# Mutating a nanobody against dynein light chain Tctex-type 1-like

Target, dynein light chain Tctex-type 1-like: MALTTVLVSVEGVIGGNAYQHNKVNQWTSNVVEQCLNQLTKLGKPFKYIVTCVIMQKNGAGLHTASSCFWDNTTDGSCTVRWENKTMYCIVSVFGLAI

Starting nanobody, numbered sequentially along the chain: QVQLQESGGGLVQPGGSLRLSCAASGDLSSMTAVGWYRQAPGHQRELVAVKLSSGMTEYTESVKGRFTISRDNARKMVYLQMNSLKPEDTAVYYCNAQKATATPYRNEWYEYWGQGTQVTVSS

The two are predicted to dock like this:
């Protein structure tokens, strides 16, 4: 299922780490790549878009939204929130049937 | 490599409680995630609870506040405490463990399942 795929991918890349400004660019890229690698292994005829946001916990709020004009019967999305003591990681996955 | 064996299932009345256990043979502490899934007749297997190596937990919405996943590293056990059980919770429950190596050079992903234990919630 996409939820556990995303959570395990994030944990594998940044689990055990505190927020580090000099590493978050690499971490966001790694999370997206790992999610895509696992999603494509499902072997379904889908195009995928994966977005990743890492934000330091500092009291500021973060809200995101997405909207898609597509085929609701075949296409879908999932947004997953991961967090630890110092940061959030928010990943959205969009799957578009070919 | 890990082998998983569930126990603790059974018949219980609505509102009752059960504690599922999952015994691991092998290195449970190196798993990226441990979890419980369930499958009712005519339904796909669904996530119930997952606990990441960082300690973060996630639950399917229908069990939040009623179920708690935990683990005991000394005994190599994963537990699911199920309270306030409903007929909708009737299913075979499976223990799951996943190990992911998440570097650009190594893309290894192992997944291990138990045999399942039946939980039946009925008057």
């Amino acid at each position: 299922m996409a939820l556990t795929t995303v959570l395990v991918s994030v944990e594998g890349v940044i689990g055990g780490n505190a927020y580090q400004h000099n590493k978050v660019n690499q971490w966001t890229s790694n999370v997206v790549e790992q999610c895509l690698n696992q999603l494509t292994k499902l072997g379904k005829p889908f195009k995928y878009i994966v977005t990743c946001v890492i934000m330091q916990k500092n009291g500021a709020g973060l809200h995101t939204a997405s909207s898609c004009f597509w085929d609701n019967t075949t296409d879908g999305s999932c947004t997953v929130r991961w967090e630890n003591k110092t940061m959030y990681c928010i990943v959205s996955v969009f799957g578009l049937a070919i | 490599q890990v082998q998983l064996q569930e126990s603790g299932g059974g018949l219980v009345q609505p509102g009752g409680s059960l504690r599922l256990s999952c015994a691991a043979s092998g290195d449970l502490s190196s798993m990226t995630a441990v979890g419980w899934y369930r499958q009712a007749p005519g339904h796909q297997r669904e996530l119930v609870a997952v606990k990441l190596s960082s300690g973060m937990t996630e639950y399917t919405e229908s069990v939040k506040g009623r179920f708690t996943i935990s683990r005991d590293n000394a005994r190599k056990m994963v537990y699911l405490q199920m309270n306030s059980l409903k007929p909708e919770d009737t299913a075979v429950y499976y223990c799951n463990a996943q190990k992911a190596t998440a570097t650009p050079y190594r893309n290894e992903w192992y997944e291990y399942w138990g045999q399942g234990t039946q939980v039946t919630v009925s008057s």

Every structure and binding effect described here is predicted by computation rather than measured.

## 1. S54R and E58D

In the binder's CDR2, S54 hydrogen-bonds to target E11 and E58 rests against target L7. What do these mutations do?

The design is predicted to bind worse. R54 reaches target G15 and G16 but loses the side-chain bond to E11. The shorter D58 only grazes target L3 and L7, so either loss could be responsible.

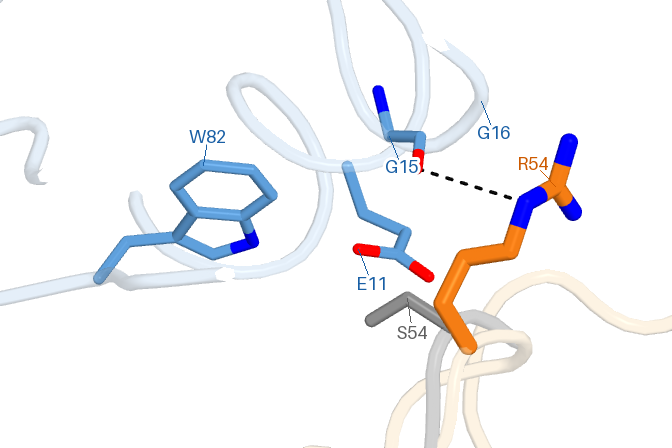
S54R near target E11, G15, G16 and W82, with the old side chain gray, the new one orange and target residues blue. These views use one predicted model apiece and draw its polar contacts as dashes; the description keeps to bonds found in a majority of the models.

## 2. S53A and P104A

S53 bonds to target E11 through side chain and backbone, while P104 in CDR3 brushes target N30. How do two alanines fare?

Predicted binding is improved, and this becomes the parent sequence. A53 keeps the backbone bond, suggesting the hydroxyl is dispensable. A104 lightly touches target Q26 and N30, and the contacts do not explain the gain.

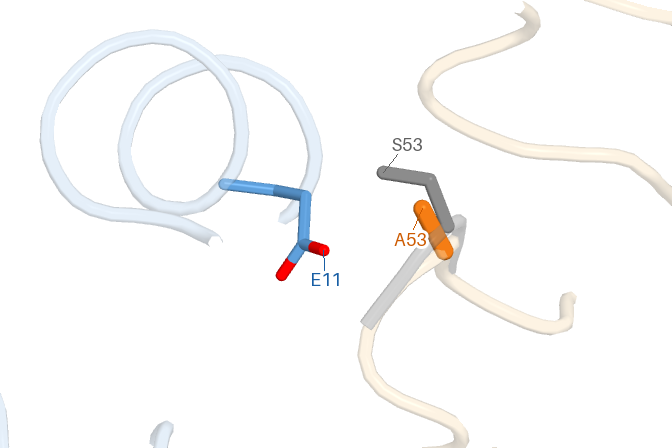
S53A beside target E11.

## 3. L52W and W109L

L52 in CDR2 lies against target L7 and E11, and W109 in CDR3 covers target T5, V8, S9, Q34 and Q38. What if they trade side chains?

Predicted binding is far weaker, with no reliable placement on the target. Tryptophan may crowd position 52, or leucine may leave too much surface uncovered at 109.

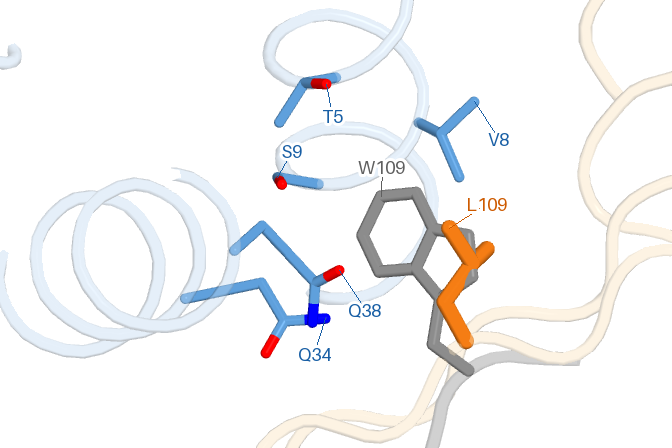
W109L laid onto the parent's pose, with target T5, V8, S9, Q34 and Q38.

## 4. S54V and T103K

S54 bonds to target E11, and T103 in CDR3 skims target N30. What follows from valine and lysine here?

This design is predicted to bind far worse, and its position is uncertain. Valine cannot form a side-chain hydrogen bond, though the lysine may also contribute.

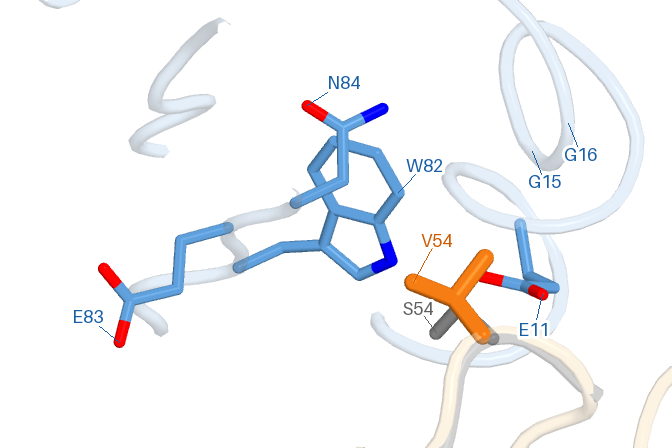
S54V with target E11, G15, G16, W82, E83 and N84.

## 5. T101S and N107H

In CDR3, T101 lightly touches target Q34, and N107 grazes target Q34 and N37. How does predicted binding respond?

It is stronger, and both mutations join the parent sequence. H107 lies against target E33 and hydrogen-bonds to Q34, as do the backbones of binder S101 and E108. The loop probably sits more snugly on this polar helix.

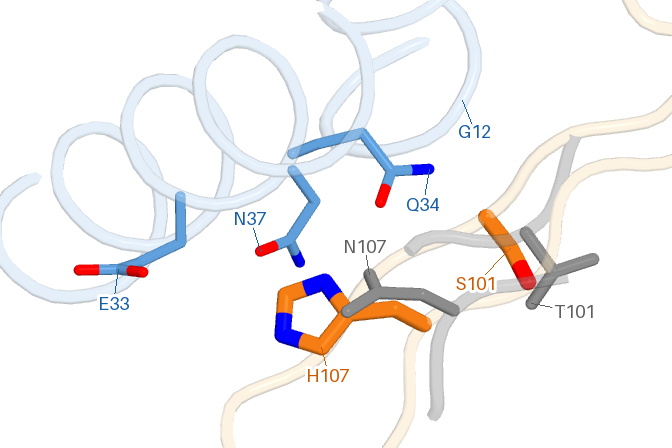
N107H and T101S with target G12, E33, Q34 and N37.

## 6. M56I and A102Y

M56 in CDR2 spans target L7 and W82, while A102 in CDR3 sits against target Q34. What is the effect of this pair?

Predicted binding is reduced. I56 keeps only target W82. Y102 adds target V13, but binder S101 and E108 lose their backbone bonds to Q34, perhaps because the ring displaces the loop.

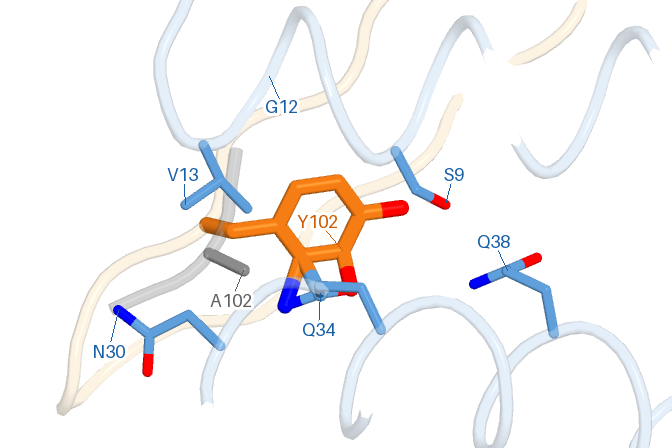
A102Y with target S9, G12, V13, N30, Q34 and Q38.

## 7. S54I and M56T

S54 bonds to target E11, and M56 contacts target L7 and W82. How do two branched side chains compare?

The design is predicted to bind worse. I54 meets target G15 but gives up the side-chain bond to E11, and T56 only skims target R81, W82 and E83. Methionine's length may be needed to bridge L7 and W82.

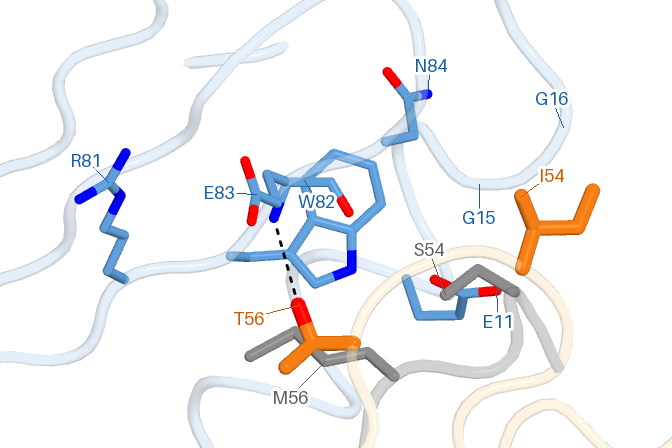
S54I and M56T with target E11, G15, G16, R81, W82, E83 and N84.

## 8. A100G and A102D

In CDR3, A100 grazes target V8, G12 and Q34, and A102 rests on Q34. What happens when both are replaced?

Predicted binding is much weaker, and no dependable pose emerges. Glycine may loosen the loop, or aspartate may bury a charge without a partner.

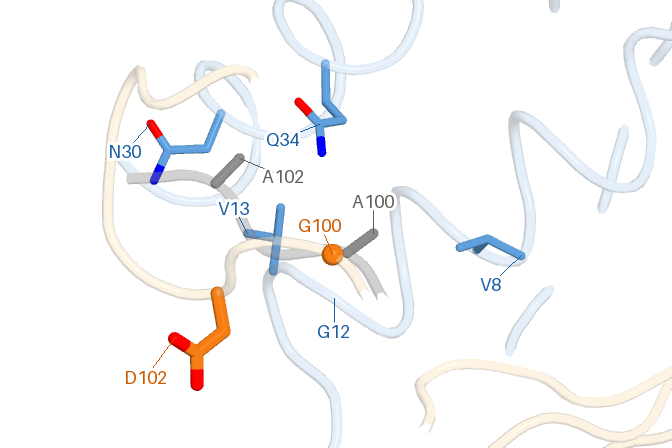
A102D and A100G laid onto the parent's pose, with target V8, G12, V13, N30 and Q34.

## 9. A33R and E108N

A33 in CDR1 brushes target V8, and the backbone of E108 bonds to target Q34. What do arginine and asparagine bring?

The design is predicted to bind far worse, with no clear placement. Arginine may be too bulky beside V8, although E108N cannot be ruled out.

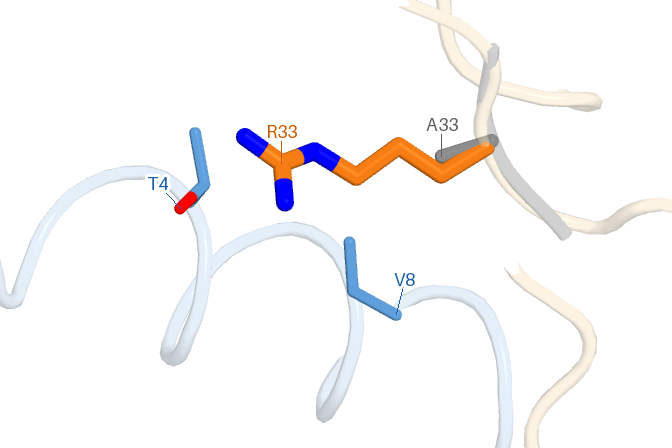
A33R laid onto the parent's pose, with target T4 and V8.

## 10. A104G and W109Y

The backbone of A104 now bonds to target N30, and W109 covers target T5, V8, S9, Q34 and Q38. How do smaller residues fare?

Predicted binding is weaker. G104 keeps its bond, but Y109 retains only target Q38, and binder S101 loses its bond to Q34. Tyrosine's single ring probably covers too little.

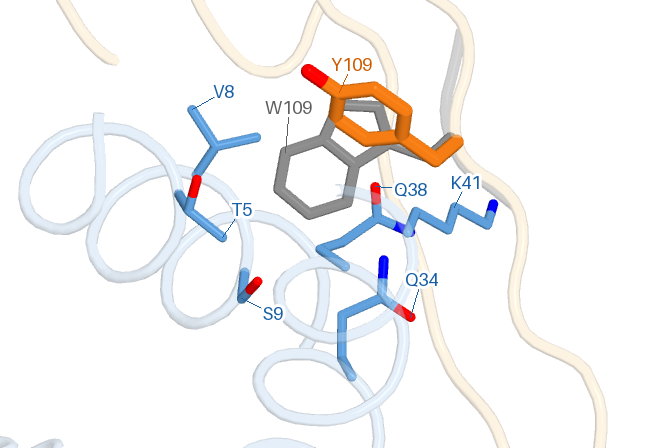
W109Y with target T5, V8, S9, Q34, Q38 and K41.

## 11. S54H and A104Q

S54 bonds to target E11, and A104 reaches target N30 through its backbone. What do larger polar residues do?

The design is predicted to bind better and becomes the parent sequence. H54 keeps both bonds to E11, lies against target W82 and N84, and bonds to the backbone of E83. Q104 adds a hydrogen bond to target Q26. Both plausibly help by extending the interface, even though binder H107 loses its bond to Q34.

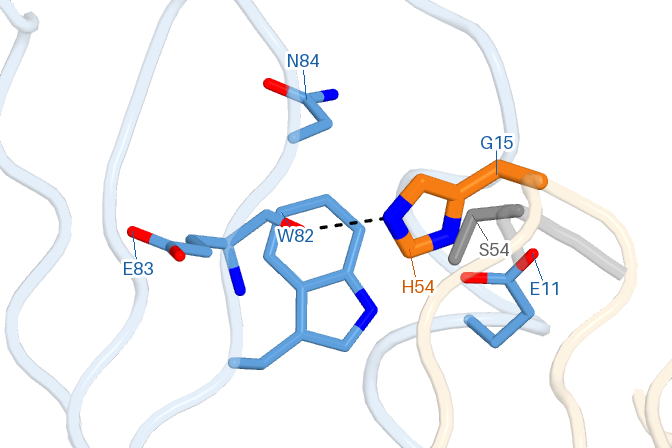
S54H with target E11, G15, W82, E83 and N84.

## 12. T32K and T103Y

T32 in CDR1 sits against target V8 and E11, while T103 skims target N30. What comes of replacing both threonines?

Predicted binding is greatly reduced. K32 contacts target E11 and G12 but leaves V8, and Y103 finds no steady partner. Binder M56 and Q104 also lose contacts, suggesting a shifted fit that a charge near E11 does not offset.

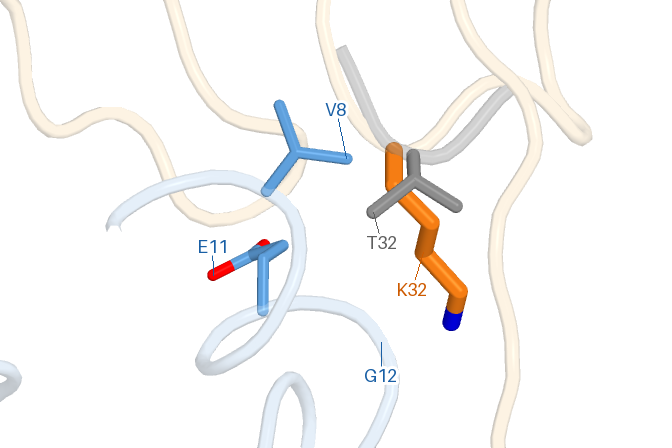
T32K with target V8, E11 and G12.

## 13. H54S and H107N

H54 links target E11 to W82, E83 and N84, while H107 meets target E33 and now bonds to N37. What if both return to their starting residues?

Predicted binding is weaker. S54 holds only target E11, N107 merely grazes Q34 and N37, and binder Q104 loses its bond to N30. At least one histidine appears to matter, probably through its greater reach.

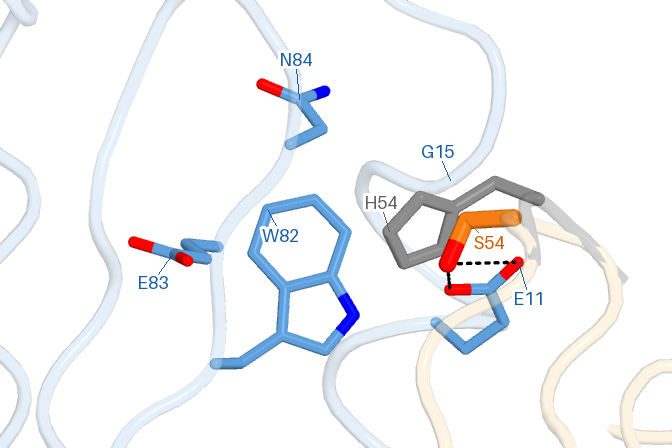
H54S with target E11, G15, W82, E83 and N84.

## 14. H54T and W109Y

H54 engages target E11 and W82 through N84, and W109 spans target T5, V8, S9, Q34 and Q38. How do threonine and tyrosine compare?

This design is predicted to bind far worse. T54 still bonds to target E11 and touches G15, but misses W82 through N84. Y109 keeps only target V8 and Q38. Lost coverage at both sites is the likely cause.

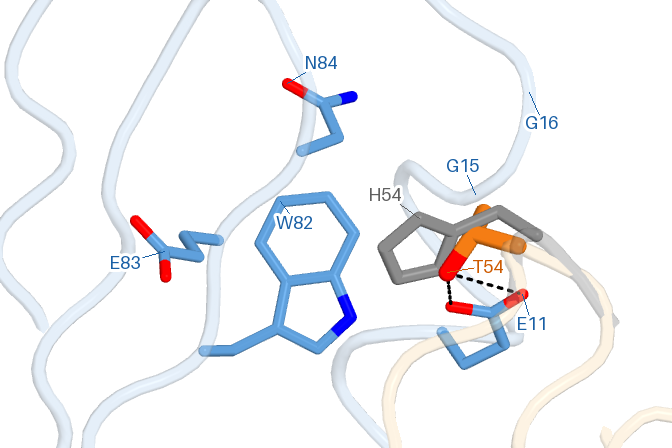
H54T with target E11, G15, G16, W82, E83 and N84.

## 15. A33F and A102H

A33 brushes target V8, and A102 rests on target Q34. What is the effect of a ring at each position?

Predicted binding is much weaker. F33 contacts target T4 and V8, and H102 bonds to target E33 and Q34. However, binder L47 loses target T4, and binder M56 and E58 lose L7. The added bulk may tilt the nanobody away from that helix.

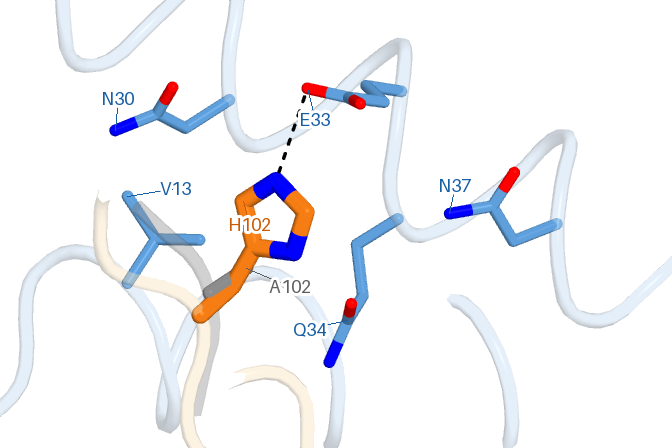
A102H with target V13, N30, E33, Q34 and N37.

## 16. A33S and S101A

A33 grazes target V8, and the backbone of S101 bonds to target Q34. What does moving a hydroxyl from 101 to 33 do?

Predicted binding is essentially unchanged, so the parent sequence stays. S33 still grazes V8 and A101 keeps the backbone bond, suggesting that either small residue fits both sites.

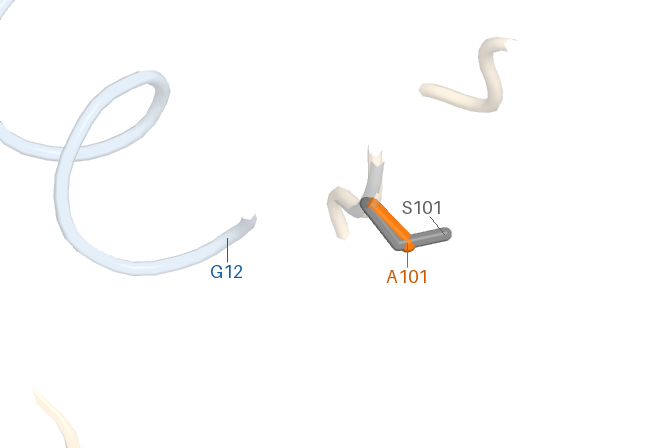
S101A beside target G12.

## What this target wants from a binder

The best design is design 11, which carries S53A, S54H, T101S, P104Q and N107H. It is predicted to bind far better than the starting nanobody, with a confidently modelled interface.

Final sequence: QVQLQESGGGLVQPGGSLRLSCAASGDLSSMTAVGWYRQAPGHQRELVAVKLAHGMTEYTESVKGRFTISRDNARKMVYLQMNSLKPEDTAVYYCNAQKASATQYRHEWYEYWGQGTQVTVSS

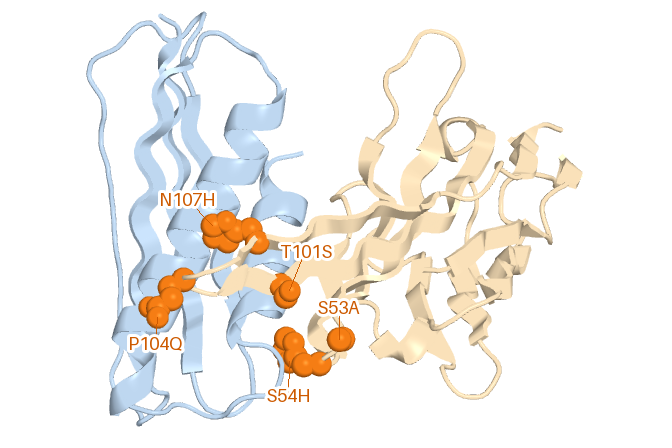
The final complex, with the target pale blue, the binder pale orange and side chains that differ from the start as orange spheres.

Because the mutations came in pairs, individual preferences are inferences. Along the target's first helix, the predictions favor a close, largely nonpolar fit: binder L47 and V50 on target T4, L52 and E58 on L7, and T32 and Q98 on V8. Position 109 favors tryptophan's broad ring, and position 56 a long, flexible methionine bridging target L7 and W82.

The predictions also favor well-placed polar groups. Binder H54 bonds to target E11 while reaching W82 through N84, Q104 engages target Q26 and N30, and H107 meets E33 and N37. The backbones of binder residues 53, 101 and 108 supply further bonds, with small side chains sufficient at 53 and 101.

They disfavor bulk or charge at binder positions 33 and 102, smaller residues at 109, and branched ones at 54 and 56. New contacts tend not to improve predicted binding when they cost the existing hold on target L7, V8 or E11.